Target, NADPH-dependent FMN reductase-like domain-containing protein: MTSEFKKQLLVVAHAPSANTQSLREAANRGACHPDLEQMHCVVKAPLEARPDDVLACDAILLGTTENLGYMSGALKDFFDRSYYSVLEEKQGLPCALYIRAGHDGTGTQRAVESIITGLRWRWVQPPLILLGEWQPSFADQVEELSMTLAFSVESGIV

Starting minibinder: FEGMSLAELKKAEKELKAKYKRLKKRIKDLREAGDPALEAEIEREFMEALSTLYHLYRAEDAAAQ

Folding the sequences together gives this model.
Amino acid sequence: MTSEFKKQLLVVAHAPSANTQSLREAANRGACHPDLEQMHCVVKAPLEARPDDVLACDAILLGTTENLGYMSGALKDFFDRSYYSVLEEKQGLPCALYIRAGHDGTGTQRAVESIITGLRWRWVQPPLILLGEWQPSFADQVEELSMTLAFSVESGIV
Amino acid sequence: FEGMSLAELKKAEKELKAKYKRLKKRIKDLREAGDPALEAEIEREFMEALSTLYHLYRAEDAAAQ
Repeated sequence: MTSEFKKQLLVVAHAPSANTQSLREAANRGACHPDLEQMHCVVKAPLEARPDDVLACDAILLGTTENLGYMSGALKDFFDRSYYSVLEEKQGLPCALYIRAGHDGTGTQRAVESIITGLRWRWVQPPLILLGEWQPSFADQVEELSMTLAFSVESGIV
Repeated sequence: FEGMSLAELKKAEKELKAKYKRLKKRIKDLREAGDPALEAEIEREFMEALSTLYHLYRAEDAAAQ
């Protein structure tokens, strides 16, 4: 073990179905690419993620479904439990978001963006909205989003 | 990447990673100099290189089938 201190990418992603589970798995694959030498990926369901997970990470990837024009209740619960515990400690945290949406995803995007603005986290890429009928390419897009976040953080560009 | 052999794709990957590492070093050096416009331009090039790298990896996987 030549390096004991790796940067950590935290995935906090709601995955209530097989299709959304494949998205969360894709996020893990992107962040675990073999060419990432100094990155470690931790994957949590939102109900299992804790403020300590956020405090320990160097980047966060969020995943949610569009539920009634909003984020999933599970992701909101994660934010409710974490917001004030990490508010003053993680300003500038690199982040990314994917939304699995049946309608247009815009209400969900705005809701998450409002919270991220209050936390002062740093968007590495625009939120990814995966809209409409399921497509296998959705997993590819999440994998790319995750890999891009992981490489950006490892490089020190963010 | 259409029509490229696995060997050609691996060569392209090596060249792209060399570019990625040069951009990484430039960005690290420029942070101490404090030129925001130049930093933003290089960050954009870096993000484009990462997107290209992802698609190159996908093409390599397809060619290896």

All structures and effects of sequence changes described here were computed predictions, not measurements.

The first variant combined Leu50Asp and Tyr54Arg in the binder's second helix, and by the model's reckoning it bound more weakly than the starting design. Leu50 had rested against the target's Thr148 and Phe151, while Tyr54 had lain across the target's Glu143, Glu144 and Met147 and hydrogen-bonded to its Asp140 backbone. The variant could not be placed reliably. A carboxylate on a largely nonpolar patch and the loss of an aromatic ring were both plausible costs, but their effects could not be separated.

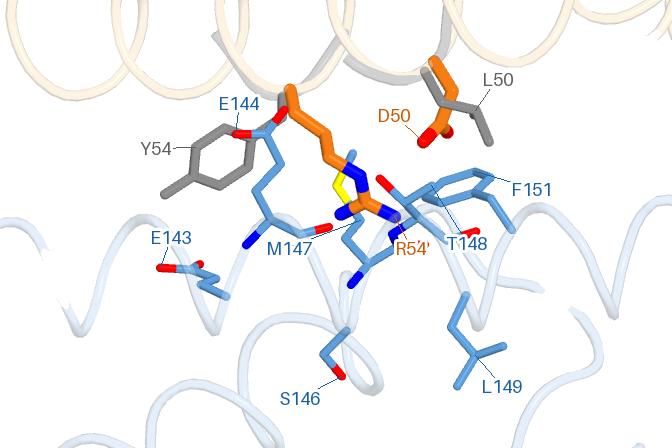
Leu50Asp and Tyr54Arg overlaid on the earlier pose, with old side chains gray, new ones orange and target residues, including Glu144, Met147 and Phe151, blue. In every panel, a dashed line is a polar contact in that particular model; the text follows the consensus of the predictions, so the two can differ.

After Arg31Lys in the first helix and Tyr54Leu, the binder was predicted to hold on about as tightly as the starting design, which remained the current lead. Lys31 kept arginine's packing and backbone hydrogen bond with target Ile157, but lost the bond to target Gly156 and sat near the like charge of target Arg122. Leu54 still touched the target's Glu144 and Met147 while giving up Asp140 and Glu143. The remaining contacts apparently sufficed here, unless one change offset the other.

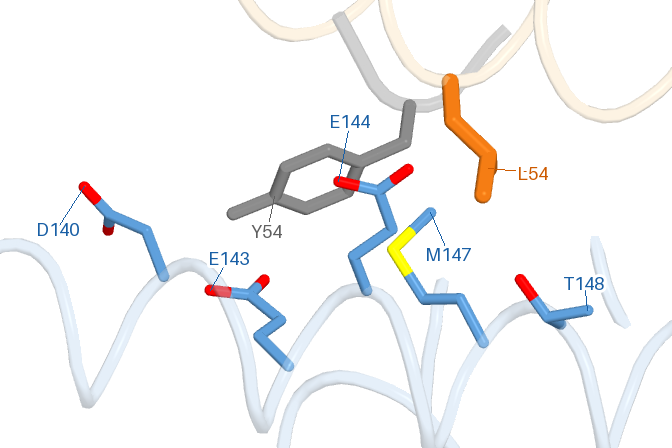
Tyr54Leu beside the target's Asp140, Glu143, Glu144 and Met147.

With Lys24Asn and Tyr54His, predicted affinity probably sank below that of the current lead. Lys24, in the first helix, had leaned on target Ser155, and no dependable pose showed what either replacement did. Both new side chains were smaller and may have covered the target less well.

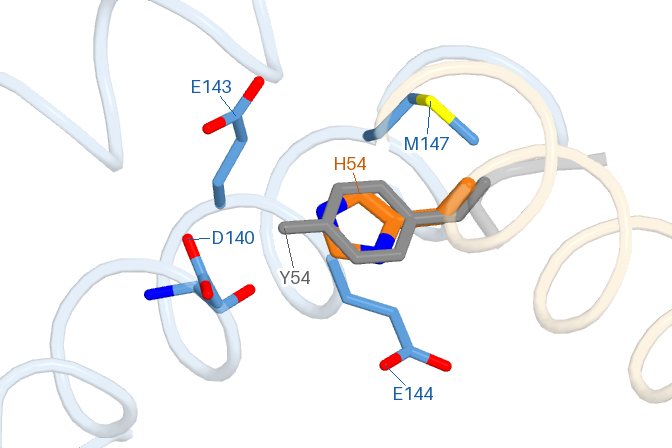
Tyr54His with the target's Asp140, Glu143, Glu144 and Met147.

The Tyr20Phe and Tyr57Phe variant was, in the model's estimate, a far stronger binder than the current lead. In the first helix, Tyr20 had touched target Phe151, whereas Phe20 made no lasting contact. In the second, Phe57 gave up tyrosine's hydrogen bond to target Asp35 and packed against that residue and target Phe151, while keeping the target's His33 and Met147. Elsewhere, binder Met47 gained the target's Gln125 and Thr148, and binder Lys24 hydrogen-bonded to the backbone of target Ser155. Removing the hydroxyls may have let the helices settle better on a nonpolar surface, though neither change was tested alone. Both were carried forward.

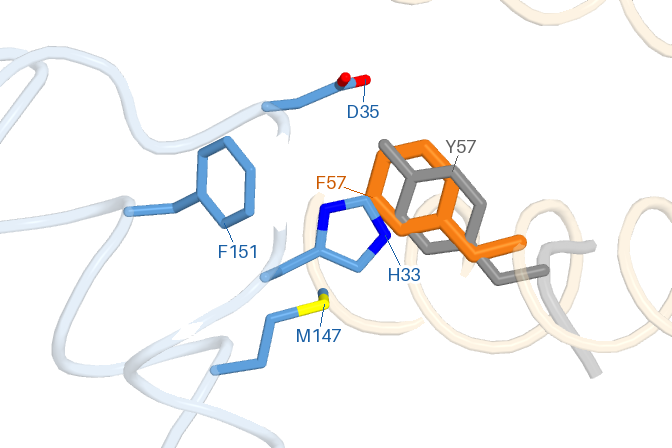
Tyr57Phe among the target's His33, Asp35, Met147 and Phe151.

After Ala63Met, near the binder's C-terminus, the modelled grip was far looser than the current lead's. Neither residue had a steady partner on the target. Binder Met47 lost the target's Gln125 and Thr148, and binder Arg31 stopped packing against target Ile157. This suggested a shift in seating, but the contacts did not reveal its cause.

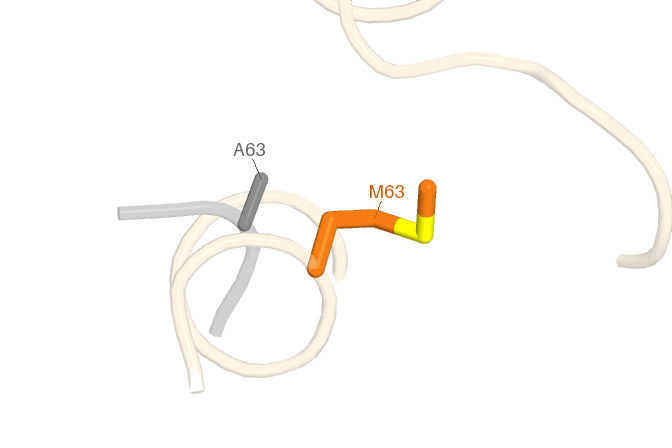
Ala63Met, with no target residue near enough to be drawn.

The Asp61Lys variant's computed affinity probably fell far below the current lead's. This position, late in the second helix, made no stable target contact with either charge, yet binder Met47 lost the target's Gln125, Thr148 and Ser152. Any effect of the charge reversal was presumably indirect.

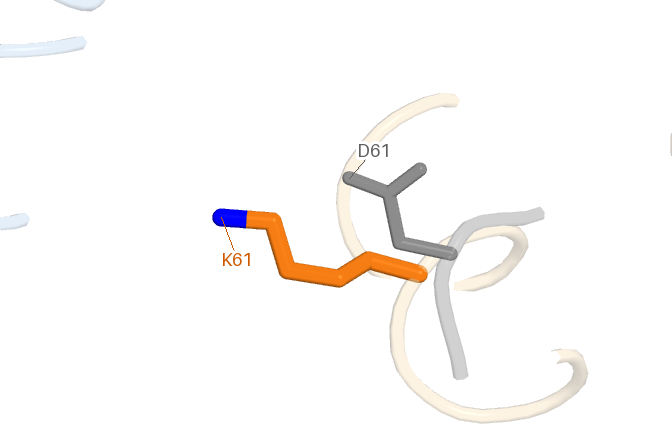
Asp61Lys, with no target residue within drawing range.

The model rated the Glu43Trp and Glu60Gln variant a far weaker binder than the current lead. Glu43, in the second helix, had formed a salt bridge with target Arg122, and tryptophan replaced it with packing against the target's Val124, Ile157 and Val158. Binder Phe46 also lost target Ser155, and binder Met47 lost target Thr148. Position 60 had no steady contact before or after. The new nonpolar contacts apparently did not repay the lost charge pair and disturbed packing.

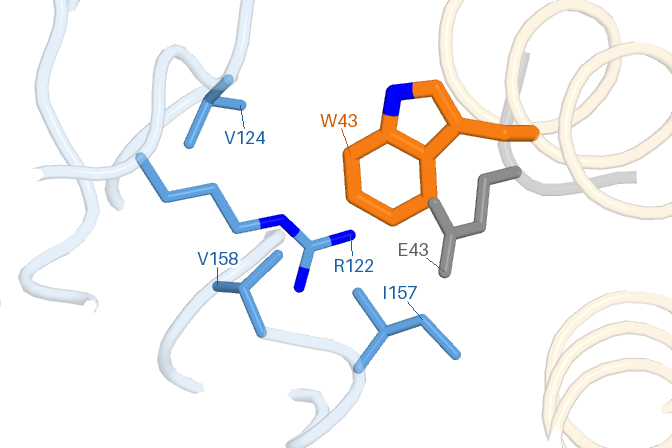
Glu43Trp beside the target's Arg122, Val124, Ile157 and Val158.

After Tyr54Phe alone, the binder was expected to hold the target far more loosely than the current lead did. The ring still lay against the target's Glu143, Glu144 and Met147, but the hydrogen bonds to its Asp140 backbone and Glu143 were gone, as was much of binder Met47's packing. The hydroxyl therefore seemed to anchor the ring on this acidic stretch, in contrast to the dispensable one at binder position 57.

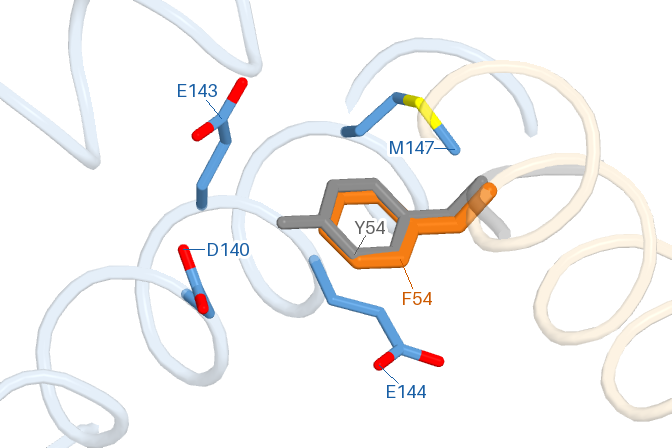
Tyr54Phe against the target's Asp140, Glu143, Glu144 and Met147.

Pairing Glu43Trp with Ser51Glu probably sent predicted affinity far below that of the current lead. The model found no convincing arrangement for the complex. Besides removing the salt bridge to target Arg122, the changes put a longer, acidic side chain where Ser51 had hydrogen-bonded to target Glu144, so repulsion may have contributed.

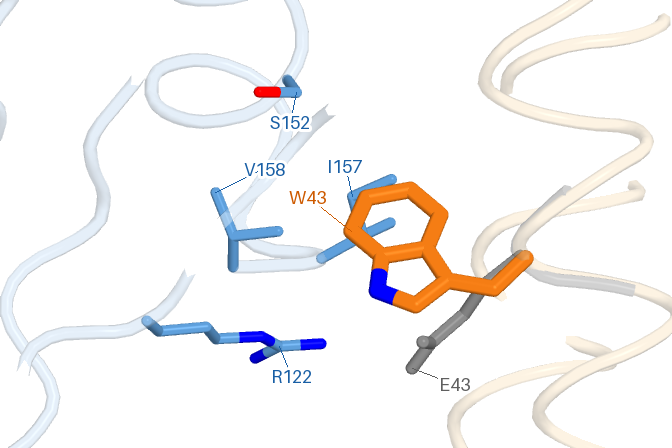
Glu43Trp overlaid on the earlier pose, near the target's Arg122, Ser152, Ile157 and Val158.

By the model's reckoning, Arg58His made a far weaker binder than the current lead. Arg58 had reached from the second helix to form a salt bridge with target Asp140. Histidine, shorter and mostly uncharged, was unlikely to reproduce it, although the variant's pose was too uncertain to check.

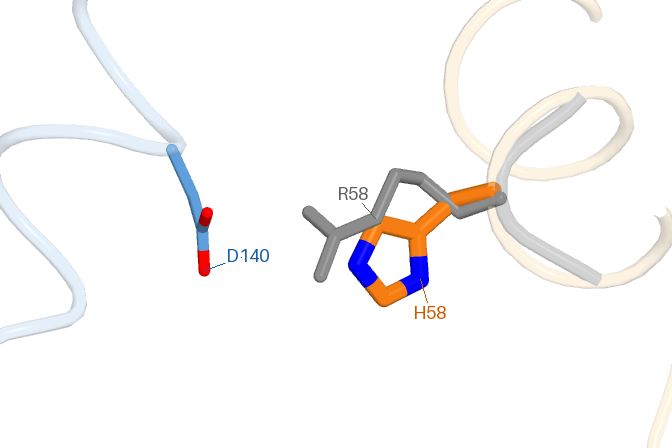
Arg58His next to the target's Asp140.

After Lys17Asp and Met47Asp, the predicted hold was far looser than the current lead's. Lys17, in the first helix, had paired with target Asp35, and Met47, in the second, had nestled among the target's Val124, Gln125, Thr148 and Ser152. No trustworthy pose emerged. Setting one acid against another and burying a charge in place of methionine could each have been responsible.

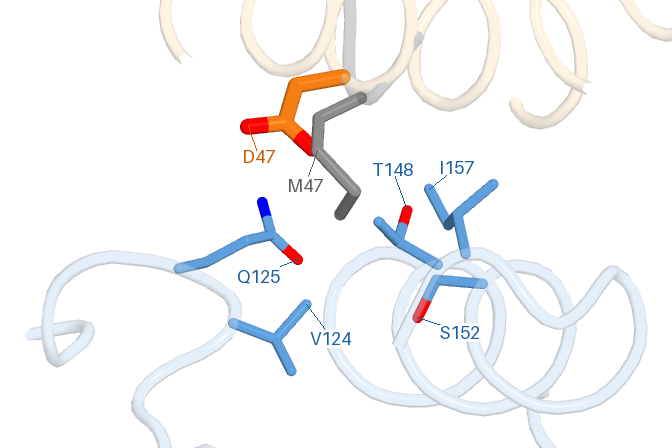
Met47Asp overlaid on the earlier pose, among the target's Val124, Gln125, Thr148 and Ser152.

The Arg26Lys variant's modelled affinity probably stayed level with the current lead's, and the change was not kept. This first-helix position retained its positive charge and engaged the target in neither form, consistent with the unchanged interface.

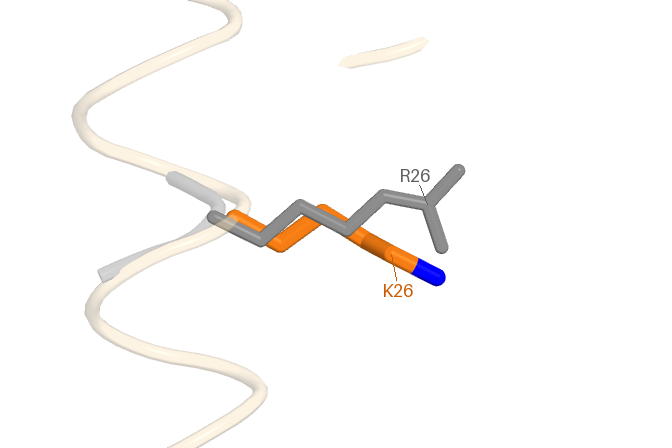
Arg26Lys, with no target residue close enough to appear.

Glu13Asp gave, in the model's judgment, a far weaker binder than the current lead. Glu13, in the first helix, had sat near the like charge of target Asp35, and the variant could not be positioned with confidence. Aspartate kept that charge on a shorter side chain, perhaps less able to turn away, but the contacts did not explain so large a loss.

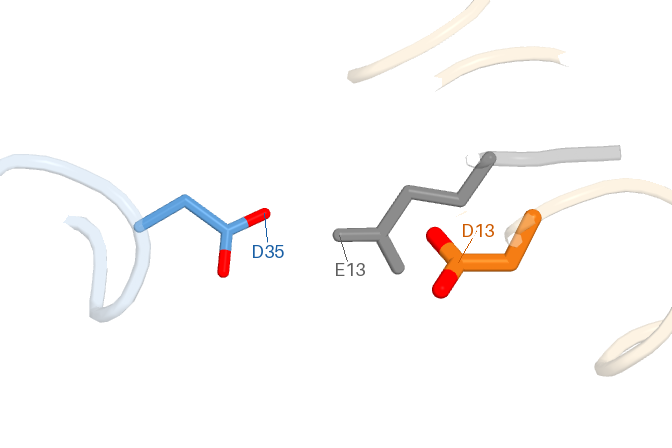
Glu13Asp near the target's Asp35.

With Tyr54Leu on its own, the binder was predicted to hold on far more loosely than the current lead. Leucine touched the target's Glu144 and Met147 but could not hydrogen-bond to its Asp140 or Glu143, and binder Met47 lost the target's Val124 and Gln125. The same change had been tolerated alongside Arg31Lys in the starting design. Tyrosine may have mattered more in the current lead, where it had acquired the bond to target Glu143.

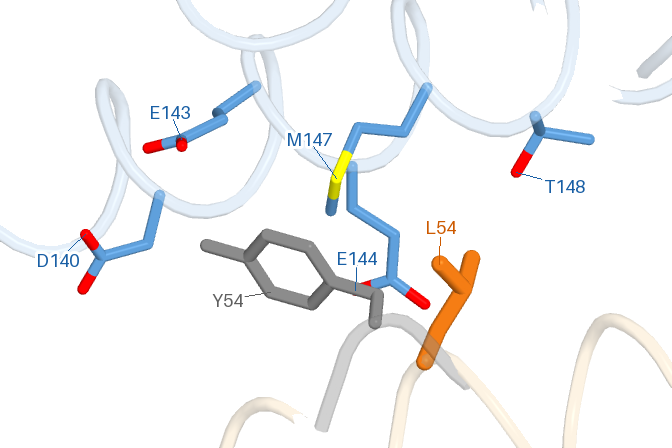
Tyr54Leu with the target's Asp140, Glu143, Glu144, Met147 and Thr148.

The Ala49Gly variant's computed affinity probably rose above the current lead's, and the change was carried forward. Neither residue made steady contact with the target, and no contacts changed elsewhere, leaving the gain unexplained. Glycine usually destabilizes a helix, though here it might have allowed a small adjustment beside binder Leu50.

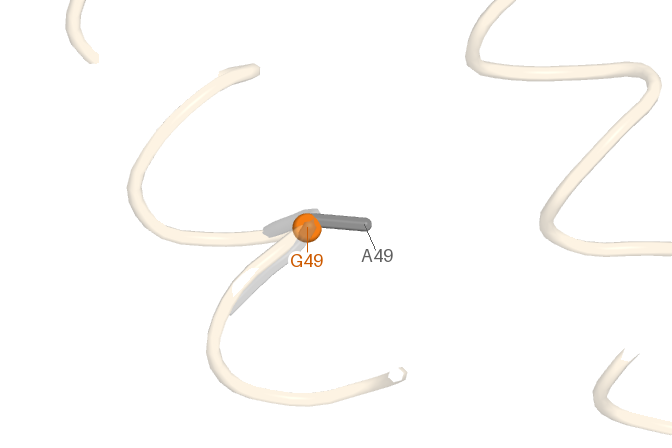
Ala49Gly, with no target residue near enough to show.

The model put the Leu38Asn and Glu60Gln variant on a par with the current lead as a binder, and neither change was kept. Both second-helix positions lacked stable target contacts before and after. Among small shifts elsewhere, binder Arg31 gained a backbone hydrogen bond to target Gly156 while binder Lys24 lost its bond to target Ser155, possibly an even trade.

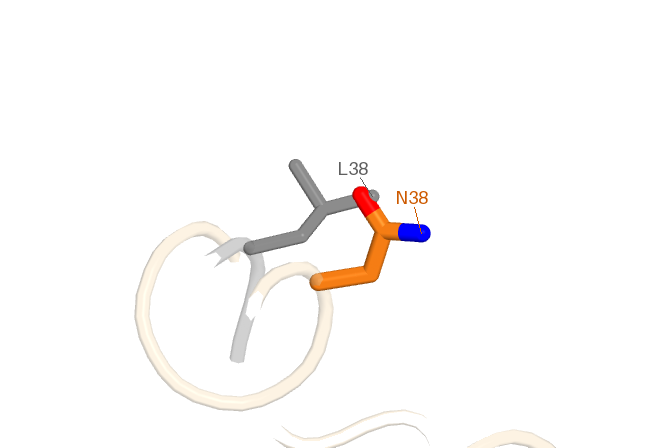
Leu38Asn, with the target too distant to be drawn.

After Glu43Trp and Asp61Lys, the binder's expected hold was looser than the current lead's. Trp43 again exchanged the salt bridge with target Arg122 for packing on the target's Val124, Ile157 and Val158, while Lys61 found no steady partner. Binder Phe46 lost target Ser155, and binder Met47 lost target Ser152. Both changes had appeared in earlier variants with weaker predicted binding, so either could have contributed.

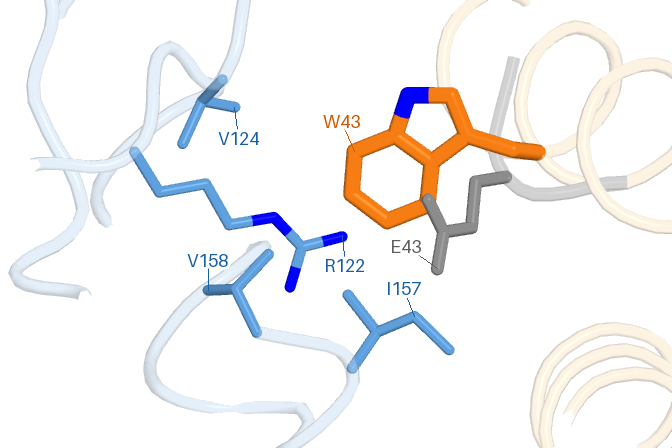
Glu43Trp among the target's Arg122, Val124, Ile157 and Val158.

The best design overall carried Tyr20Phe, Ala49Gly and Tyr57Phe. It had a confidently modelled interface and was predicted to bind far better than the start.

Final sequence: FEGMSLAELKKAEKELKAKFKRLKKRIKDLREAGDPALEAEIEREFMEGLSTLYHLFRAEDAAAQ

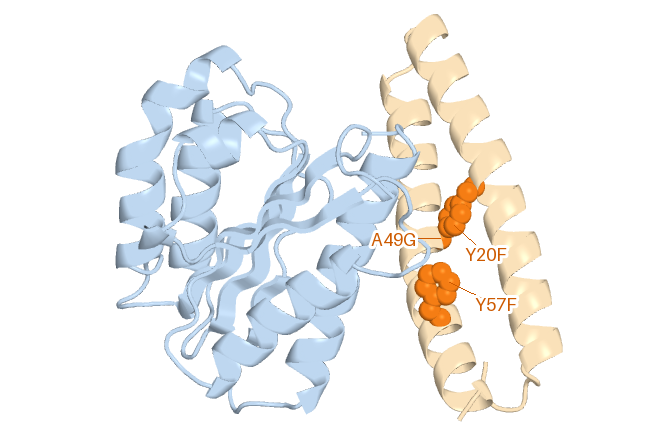
The whole final complex, with the target pale blue, the binder pale orange and Tyr20Phe, Ala49Gly and Tyr57Phe marked by orange spheres.

Taken together, the predictions favored a nonpolar strip on the binder's second helix, with Phe46, Met47, Leu50, Leu53 and Phe57 covering the target's surface around Val124, Met147, Thr148, Phe151 and Ile157. Every variant that fared worse but still had a reliable pose lost some of binder Met47's packing. The model preferred phenylalanine at binder positions 20 and 57, tested only as a pair, and glycine at 49. Once those phenylalanines were present, it favored tyrosine at 54, apparently for its hydrogen bonds.

Around that strip, the predictions favored keeping complementary charges: binder Lys17 with target Asp35, binder Glu43 with target Arg122, and binder Arg58 with target Asp140, though only the last was tested alone. Variants with acids at binder positions 17, 47, 50 or 51, or tryptophan at 43, were disfavored, always in combination with another change. Glu13Asp, Asp61Lys and Ala63Met were each strongly disfavored alone, so neither a conservative substitution nor a lack of direct contact made a change safe.